User: The target is the crossover junction endodeoxyribonuclease RusA.

Its sequence: MQQFSITIPSKLVISSNRQAHVWLRKKLKDHCAEIIPKLAKTIEPVGKATIHVGVTKRTNNRYDPVNLTDTAKPIVDQLVKAGVLDEDDHRHVFGPWLYHKGIDRQLVDAMRFTVVLTDYTPDTPF

The starting 72-residue minibinder: QDFDPNNPDPQEFDDGAGMLVTVYPSKDGEYIIIIVKNADGTPDVYIFEITPEGQEKAREVIRRAREEAARQ

This is the structural model for those sequences.
Amino acid sequence: MQQFSITIPSKLVISSNRQAHVWLRKKLKDHCAEIIPKLAKTIEPVGKATIHVGVTKRTNNRYDPVNLTDTAKPIVDQLVKAGVLDEDDHRHVFGPWLYHKGIDRQLVDAMRFTVVLTDYTPDTPF
Amino acid sequence: QDFDPNNPDPQEFDDGAGMLVTVYPSKDGEYIIIIVKNADGTPDVYIFEITPEGQEKAREVIRRAREEAARQ
């Protein structure tokens, strides 16, 4: 099991419950491409994985974590490019599975995404 | 220790106990990127706007990392 986190300003977060301009998607993709390769130097390559993404917010306002999949996807894409994963298809990635992880009152206009890589077990959904 | 938000080169803060904090501006100049490599090897990344408020949040991350290391 390996994990890392990325705390992202809310203005860069893409959610499917509101429209995201093409410019925002490109900006998030470009920042992930800048950041994830540096991060991946400390991560052992696994080839394939089950991926959970825990969302930490500042407040307990209602939201649906699965709506943040488009924020998680460029992170996973960059794990492939960095060589941590061989591919991002269904034979290599089970997930990413977004869930509410908790609250951190020190987050100001930001969300934390905790990415957990575990064994690739698509037949065991737990 | 304090970082220089105008320095494009990564600035490193080592606690001597296995924690390393790296701070640099994003390529587009709009953000401060902080990578914390914890003593257990787990990386945590923070992205803040490169504003006075974001710079203060970056200093707080660095300060808290040093306090946590000192508590060990």

Where is the site?

Advisor: The binder's fourth strand pairs with the target strand spanning Q3 to P9, while neighbouring side chains meet the target's helical surface from K27 to T42. All structures and outcomes here come from comparing computed predictions, not from measurements.

User: Trial 1 combines D28→Q, P43→Q and I47→V. D28 hydrogen-bonds to target H31; P43 and I47 pair with the target strand and touch target F4/L39 and P9/I35, respectively. What's the predicted effect on binding?

Advisor: Strongly negative. No reliable binding arrangement emerges, so contacts cannot explain it, and no single replacement can be blamed. The start remains the parent, the best design so far.

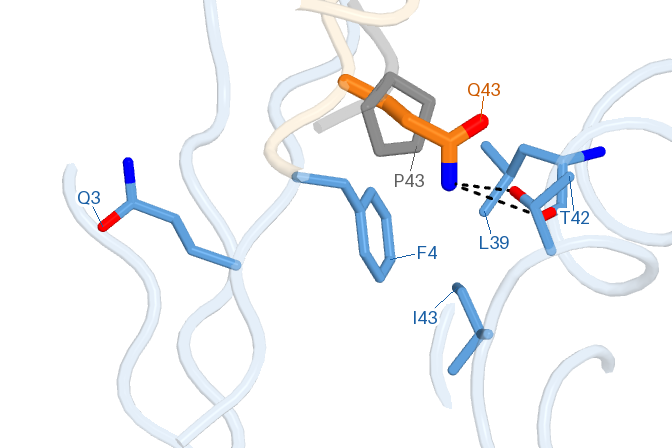
P43→Q near target Q3, F4, L39, T42 and I43, with the old side chain gray, the new orange and the target's residues blue. These views use one predicted model apiece and draw its polar contacts as dashes; some don't hold up in repeat predictions, and the text doesn't count them.

User: Trial 2 is G41→S, at a fourth-strand glycine that grazes target T42. Is it predicted to bind more tightly than the parent?

Advisor: No, less tightly. Serine finds no lasting target contact. The backbone may need glycine's flexibility here.

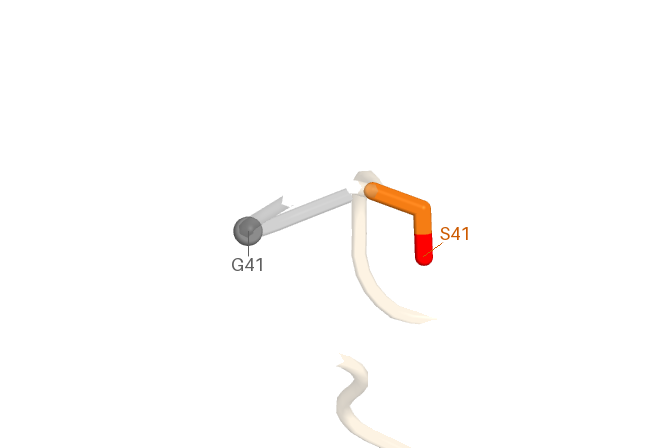
G41→S, with no target residue near enough to draw.

User: Trial 3 is Y24→F, in the second strand, where tyrosine rests against target K38. Does it hurt or help predicted binding?

Advisor: It helps, and this becomes the parent. Phenylalanine keeps that contact, while binder Y31 gains target K11. The ring probably suits the lysine's hydrocarbon stem without needing a hydroxyl.

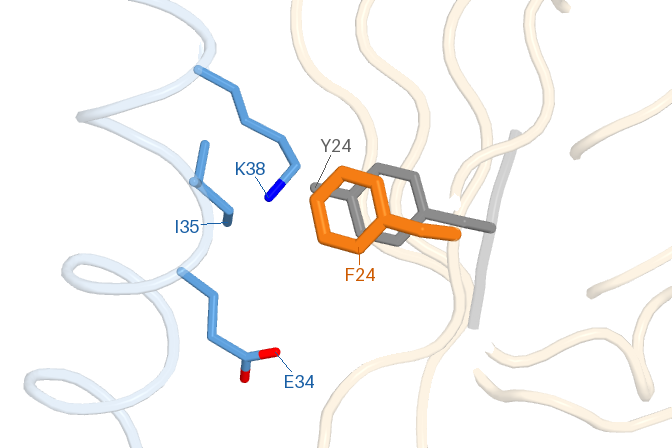
Y24→F beside target E34, I35 and K38.

User: Trial 4 combines P10→Q, P43→V and Y46→H. Loop residue P10 grazes target K38, P43 touches target F4 and L39, and Y46 covers target T7. What's the predicted effect?

Advisor: Neutral, so the parent stays. Q10 hydrogen-bonds to target K38, V43 keeps only the backbone pairing, and H46 hardly reaches target T7. The new bond may offset lost packing.

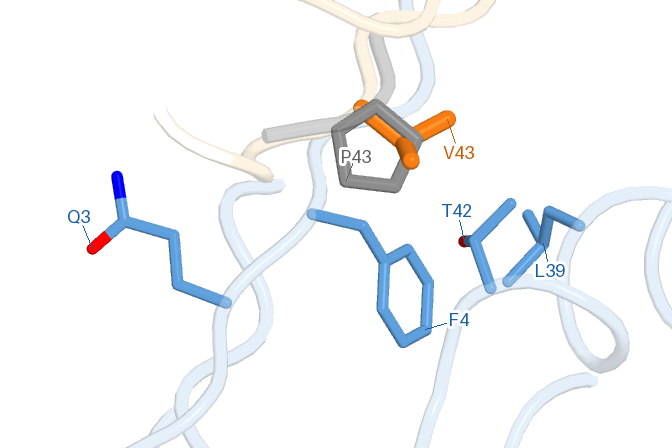
P43→V beside target Q3, F4, L39 and T42.

User: Trial 5 is I47→K. This fourth-strand isoleucine pairs with target T7 and contacts target P9 and I35. Is modelled binding tighter?

Advisor: No, far weaker, and the binder cannot be placed with confidence. A charge probably fits poorly between those nonpolar side chains, where it would shed water without compensation.

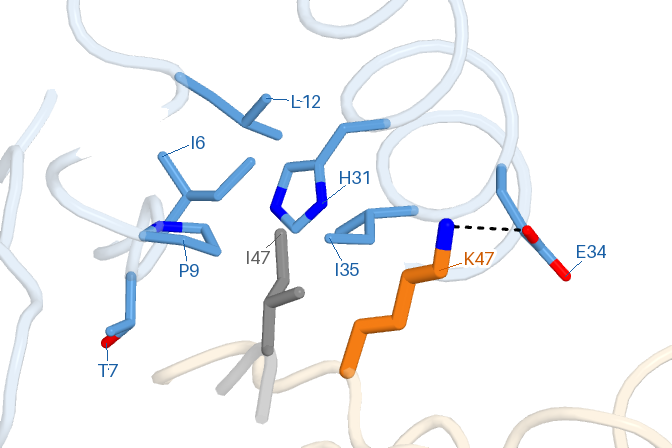
I47→K near target I6, T7, P9 and I35.

User: Trial 6 combines F24→S, E30→Q and R64→K. F24 lies against target K38, loop residue E30 forms a salt bridge with target K27, and helix residue R64 hydrogen-bonds to target Q106. Do they hurt or help?

Advisor: They hurt predicted binding. S24 only brushes target K38, Q30 trades the salt bridge for a hydrogen bond, and K64 still bonds to target Q106. Losing the ring or the charge could each contribute.

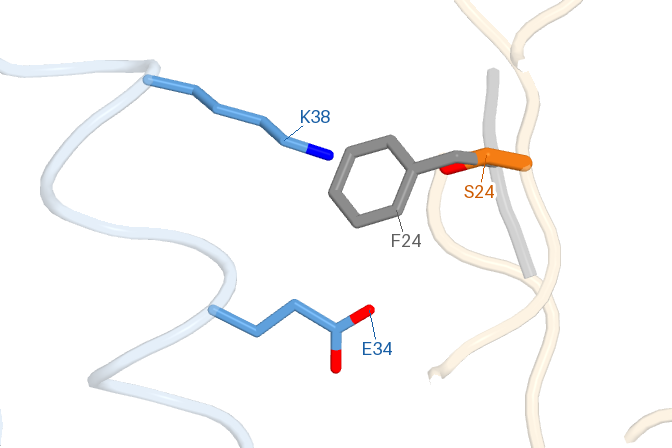
F24→S beside target E34 and K38.

User: Trial 7 is F24→A alone, replacing the ring on target K38. What's the predicted effect?

Advisor: Negative. Alanine makes no stable target contact, and binder D28 and Y31 lose target H31 and K11, respectively. A methyl group seems too short to replace the ring.

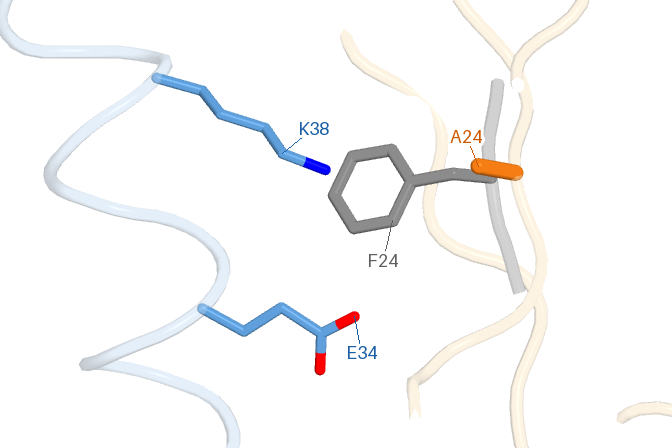
F24→A beside target E34 and K38.

User: Trial 8 is Y46→R, where the fourth-strand tyrosine covers target T7. Is tighter binding expected?

Advisor: No, weaker binding is predicted. Arginine scarcely meets that threonine, and binder R64 loses its bond to target Q106. A broad ring may cover this strand surface better than a flexible, charged chain.

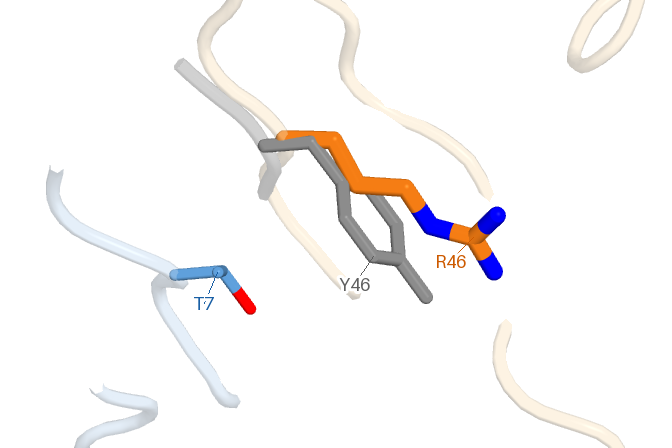
Y46→R beside target T7.

User: Trial 9 is V45→I. Valine pairs with the backbone of target S5 and T7 and sits against target I6, I35 and L39. Does it hurt or help predicted binding?

Advisor: Neither, so the parent stays. Isoleucine keeps all those contacts, suggesting this nonpolar patch tolerates an extra carbon without rewarding it.

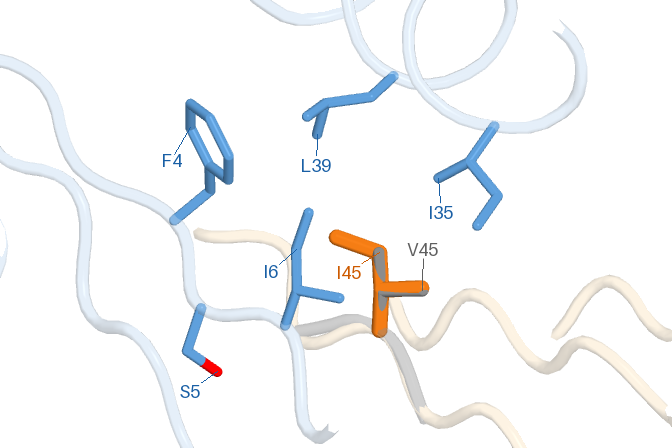
V45→I among target F4, S5, I6, I35 and L39.

User: Trial 10 is Y31→F, in the third strand, where tyrosine touches target P9, K11, L12 and H31. What's the predicted effect?

Advisor: Neutral, and it is not carried forward. Phenylalanine retains all but target K11, so the hydroxyl appears dispensable.

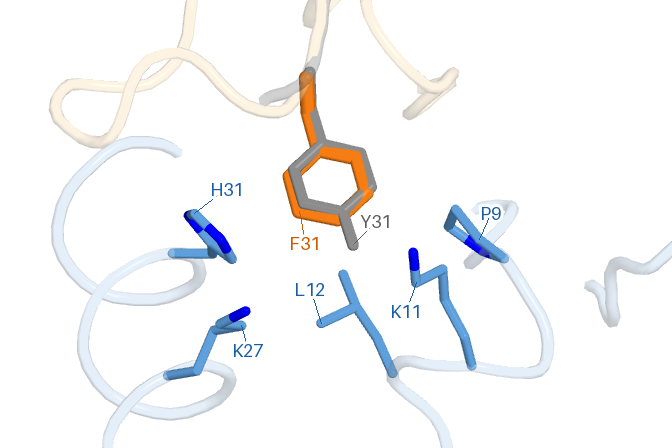
Y31→F near target P9, K11, L12 and H31.

User: Trial 11 is V45→S, at the valine facing target I6, I35 and L39. Is computed binding tighter than the parent's?

Advisor: No, weaker. Serine keeps the strand pairing and adds a hydrogen bond to the backbone of target S5, but loses target I6 and I35. That bond apparently cannot repay the lost hydrophobic packing.

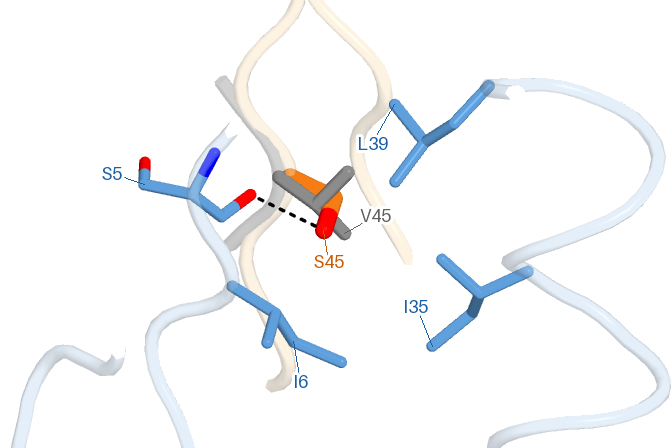
V45→S among target S5, I6, I35 and L39.

User: Trial 12 is Y31→H, changing the ring that meets target P9, K11, L12 and H31. Does it hurt or help?

Advisor: It helps predicted binding, giving a new parent. Binder H31 still touches target L12 and now hydrogen-bonds to target H31, while binder I35 reaches target L39. The polar ring's bond may outweigh its reduced packing.

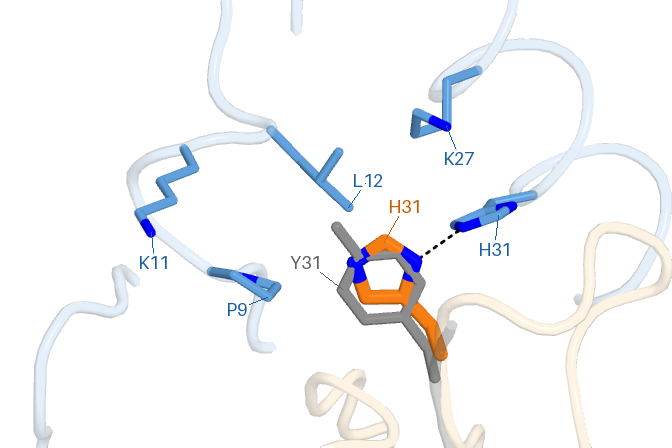
Y31→H near target P9, K11, L12 and H31.

User: Trial 13 is E30→Q alone, at the loop's salt bridge to target K27. What's the predicted effect?

Advisor: Negative. Glutamine still hydrogen-bonds to that lysine and is about glutamate's size, so the missing charge is the likely cause.

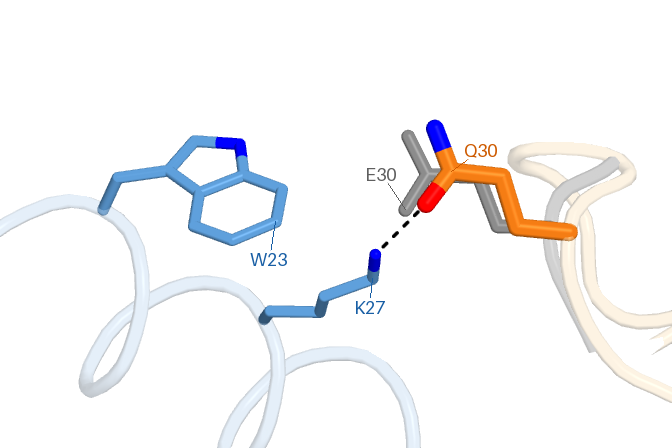
E30→Q beside target W23 and K27.

User: Trial 14 combines H31→Y, P43→L and D44→H. Binder H31 contacts target L12 and H31, P43 touches target F4 and L39, and D44 hydrogen-bonds to target S5. Is it predicted to bind more tightly?

Advisor: No, about as tightly, so the parent stays. Y31 regains target P9 but loses histidine's hydrogen bond, L43 exchanges target L39 for T42, and H44 keeps the bond to target S5. Binder Y46 also loses target T7. Gains and losses may cancel.

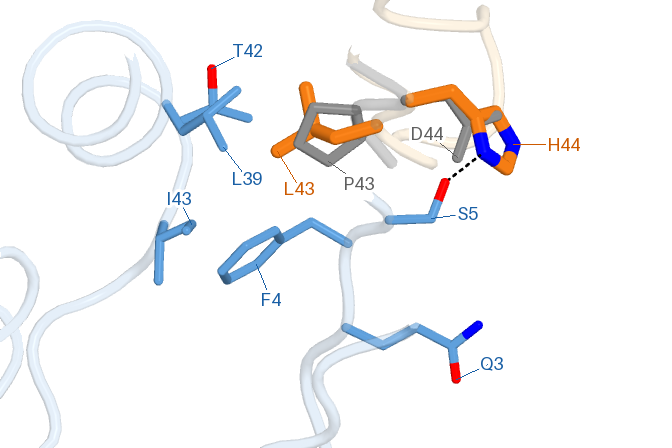
P43→L and D44→H near target F4, S5, L39 and T42.

User: Trial 15 combines P10→E, H31→S and I33→L. P10 skims target K38, binder H31 meets target L12 and H31, and third-strand I33 rests on target I35. Do they hurt or help?

Advisor: They hurt predicted binding greatly. Yet E10 forms a salt bridge with target K38, S31 still bonds to target H31, and L33 touches target H31, E34 and I35. Position 31 loses target L12 and binder I35 loses target L39, but the contacts don't clearly explain so large a drop.

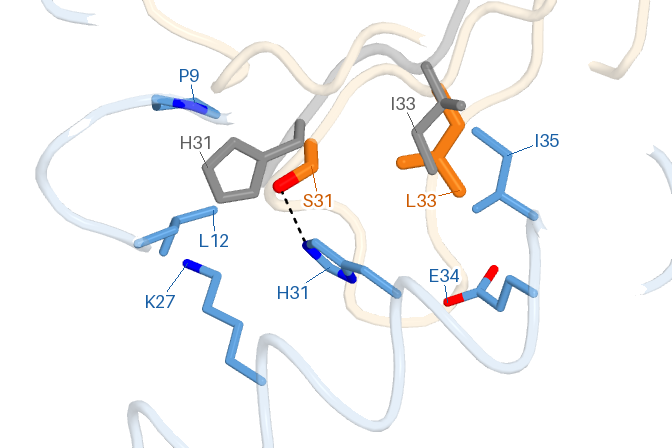
H31→S and I33→L near target L12, H31, E34 and I35.

User: Trial 16 combines D15→L, H31→Y and R64→H. First-strand D15 has no lasting target contact, binder H31 meets target L12 and H31, and R64 hydrogen-bonds to target Q106 in the starting design. What's the predicted effect?

Advisor: Positive, and all three are kept. Y31 touches target P9, K11, L12 and H31, while neither L15 nor H64 steadily contacts the target. Since histidine earlier beat tyrosine at position 31, the gain plausibly involves the other two replacements. Their roles cannot be separated, and the contacts don't explain it.

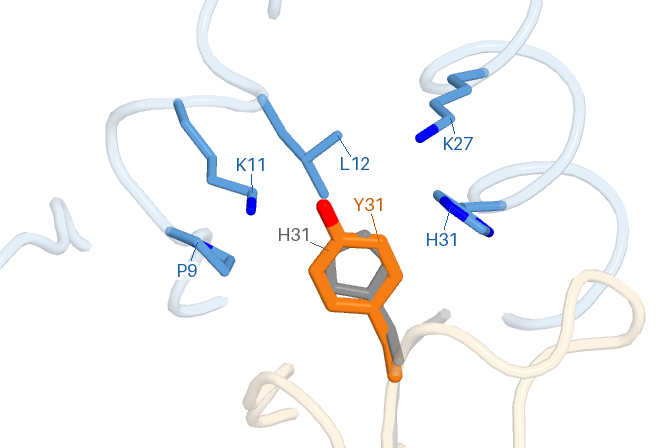
H31→Y near target P9, K11, L12 and H31.

User: Which design is best overall?

Advisor: The trial 16 design, predicted to bind far better than the start, with a confidently modelled interface. It carries D15→L, Y24→F and R64→H, with position 31 back at tyrosine.

Its sequence: QDFDPNNPDPQEFDLGAGMLVTVFPSKDGEYIIIIVKNADGTPDVYIFEITPEGQEKAREVIRHAREEAARQ

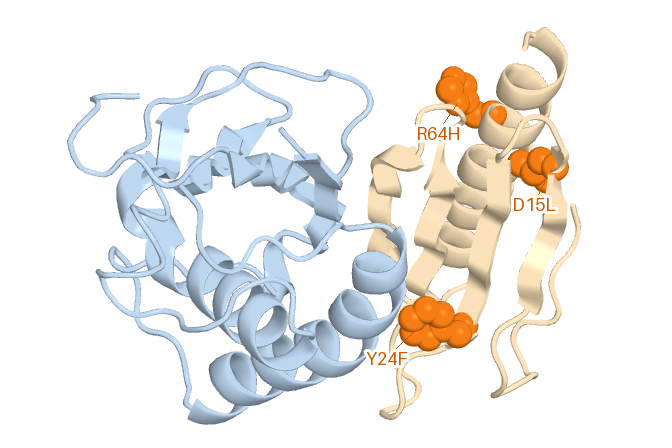
The final complex, with the target pale blue, the binder pale orange and side chains differing from the start as orange spheres.

User: What does this target want from a binder?

Advisor: The predictions favor a strand that pairs with target S5 and T7 and presents nonpolar side chains: valine or isoleucine at binder position 45, and isoleucine at 47. Position 43 has proline, though valine and leucine appear tolerated in combinations. Glycine at 41 and tyrosine at 46 are worth keeping.

Around that strand, they favor phenylalanine at 24 against target K38, glutamate at 30 opposite target K27, and a ring at 31 near target L12 and H31, with histidine best in the single comparisons.

They disfavor lysine at 47 most strongly among single replacements, and also serine at 41 or 45, arginine at 46, small side chains at 24 and loss of the charge at 30.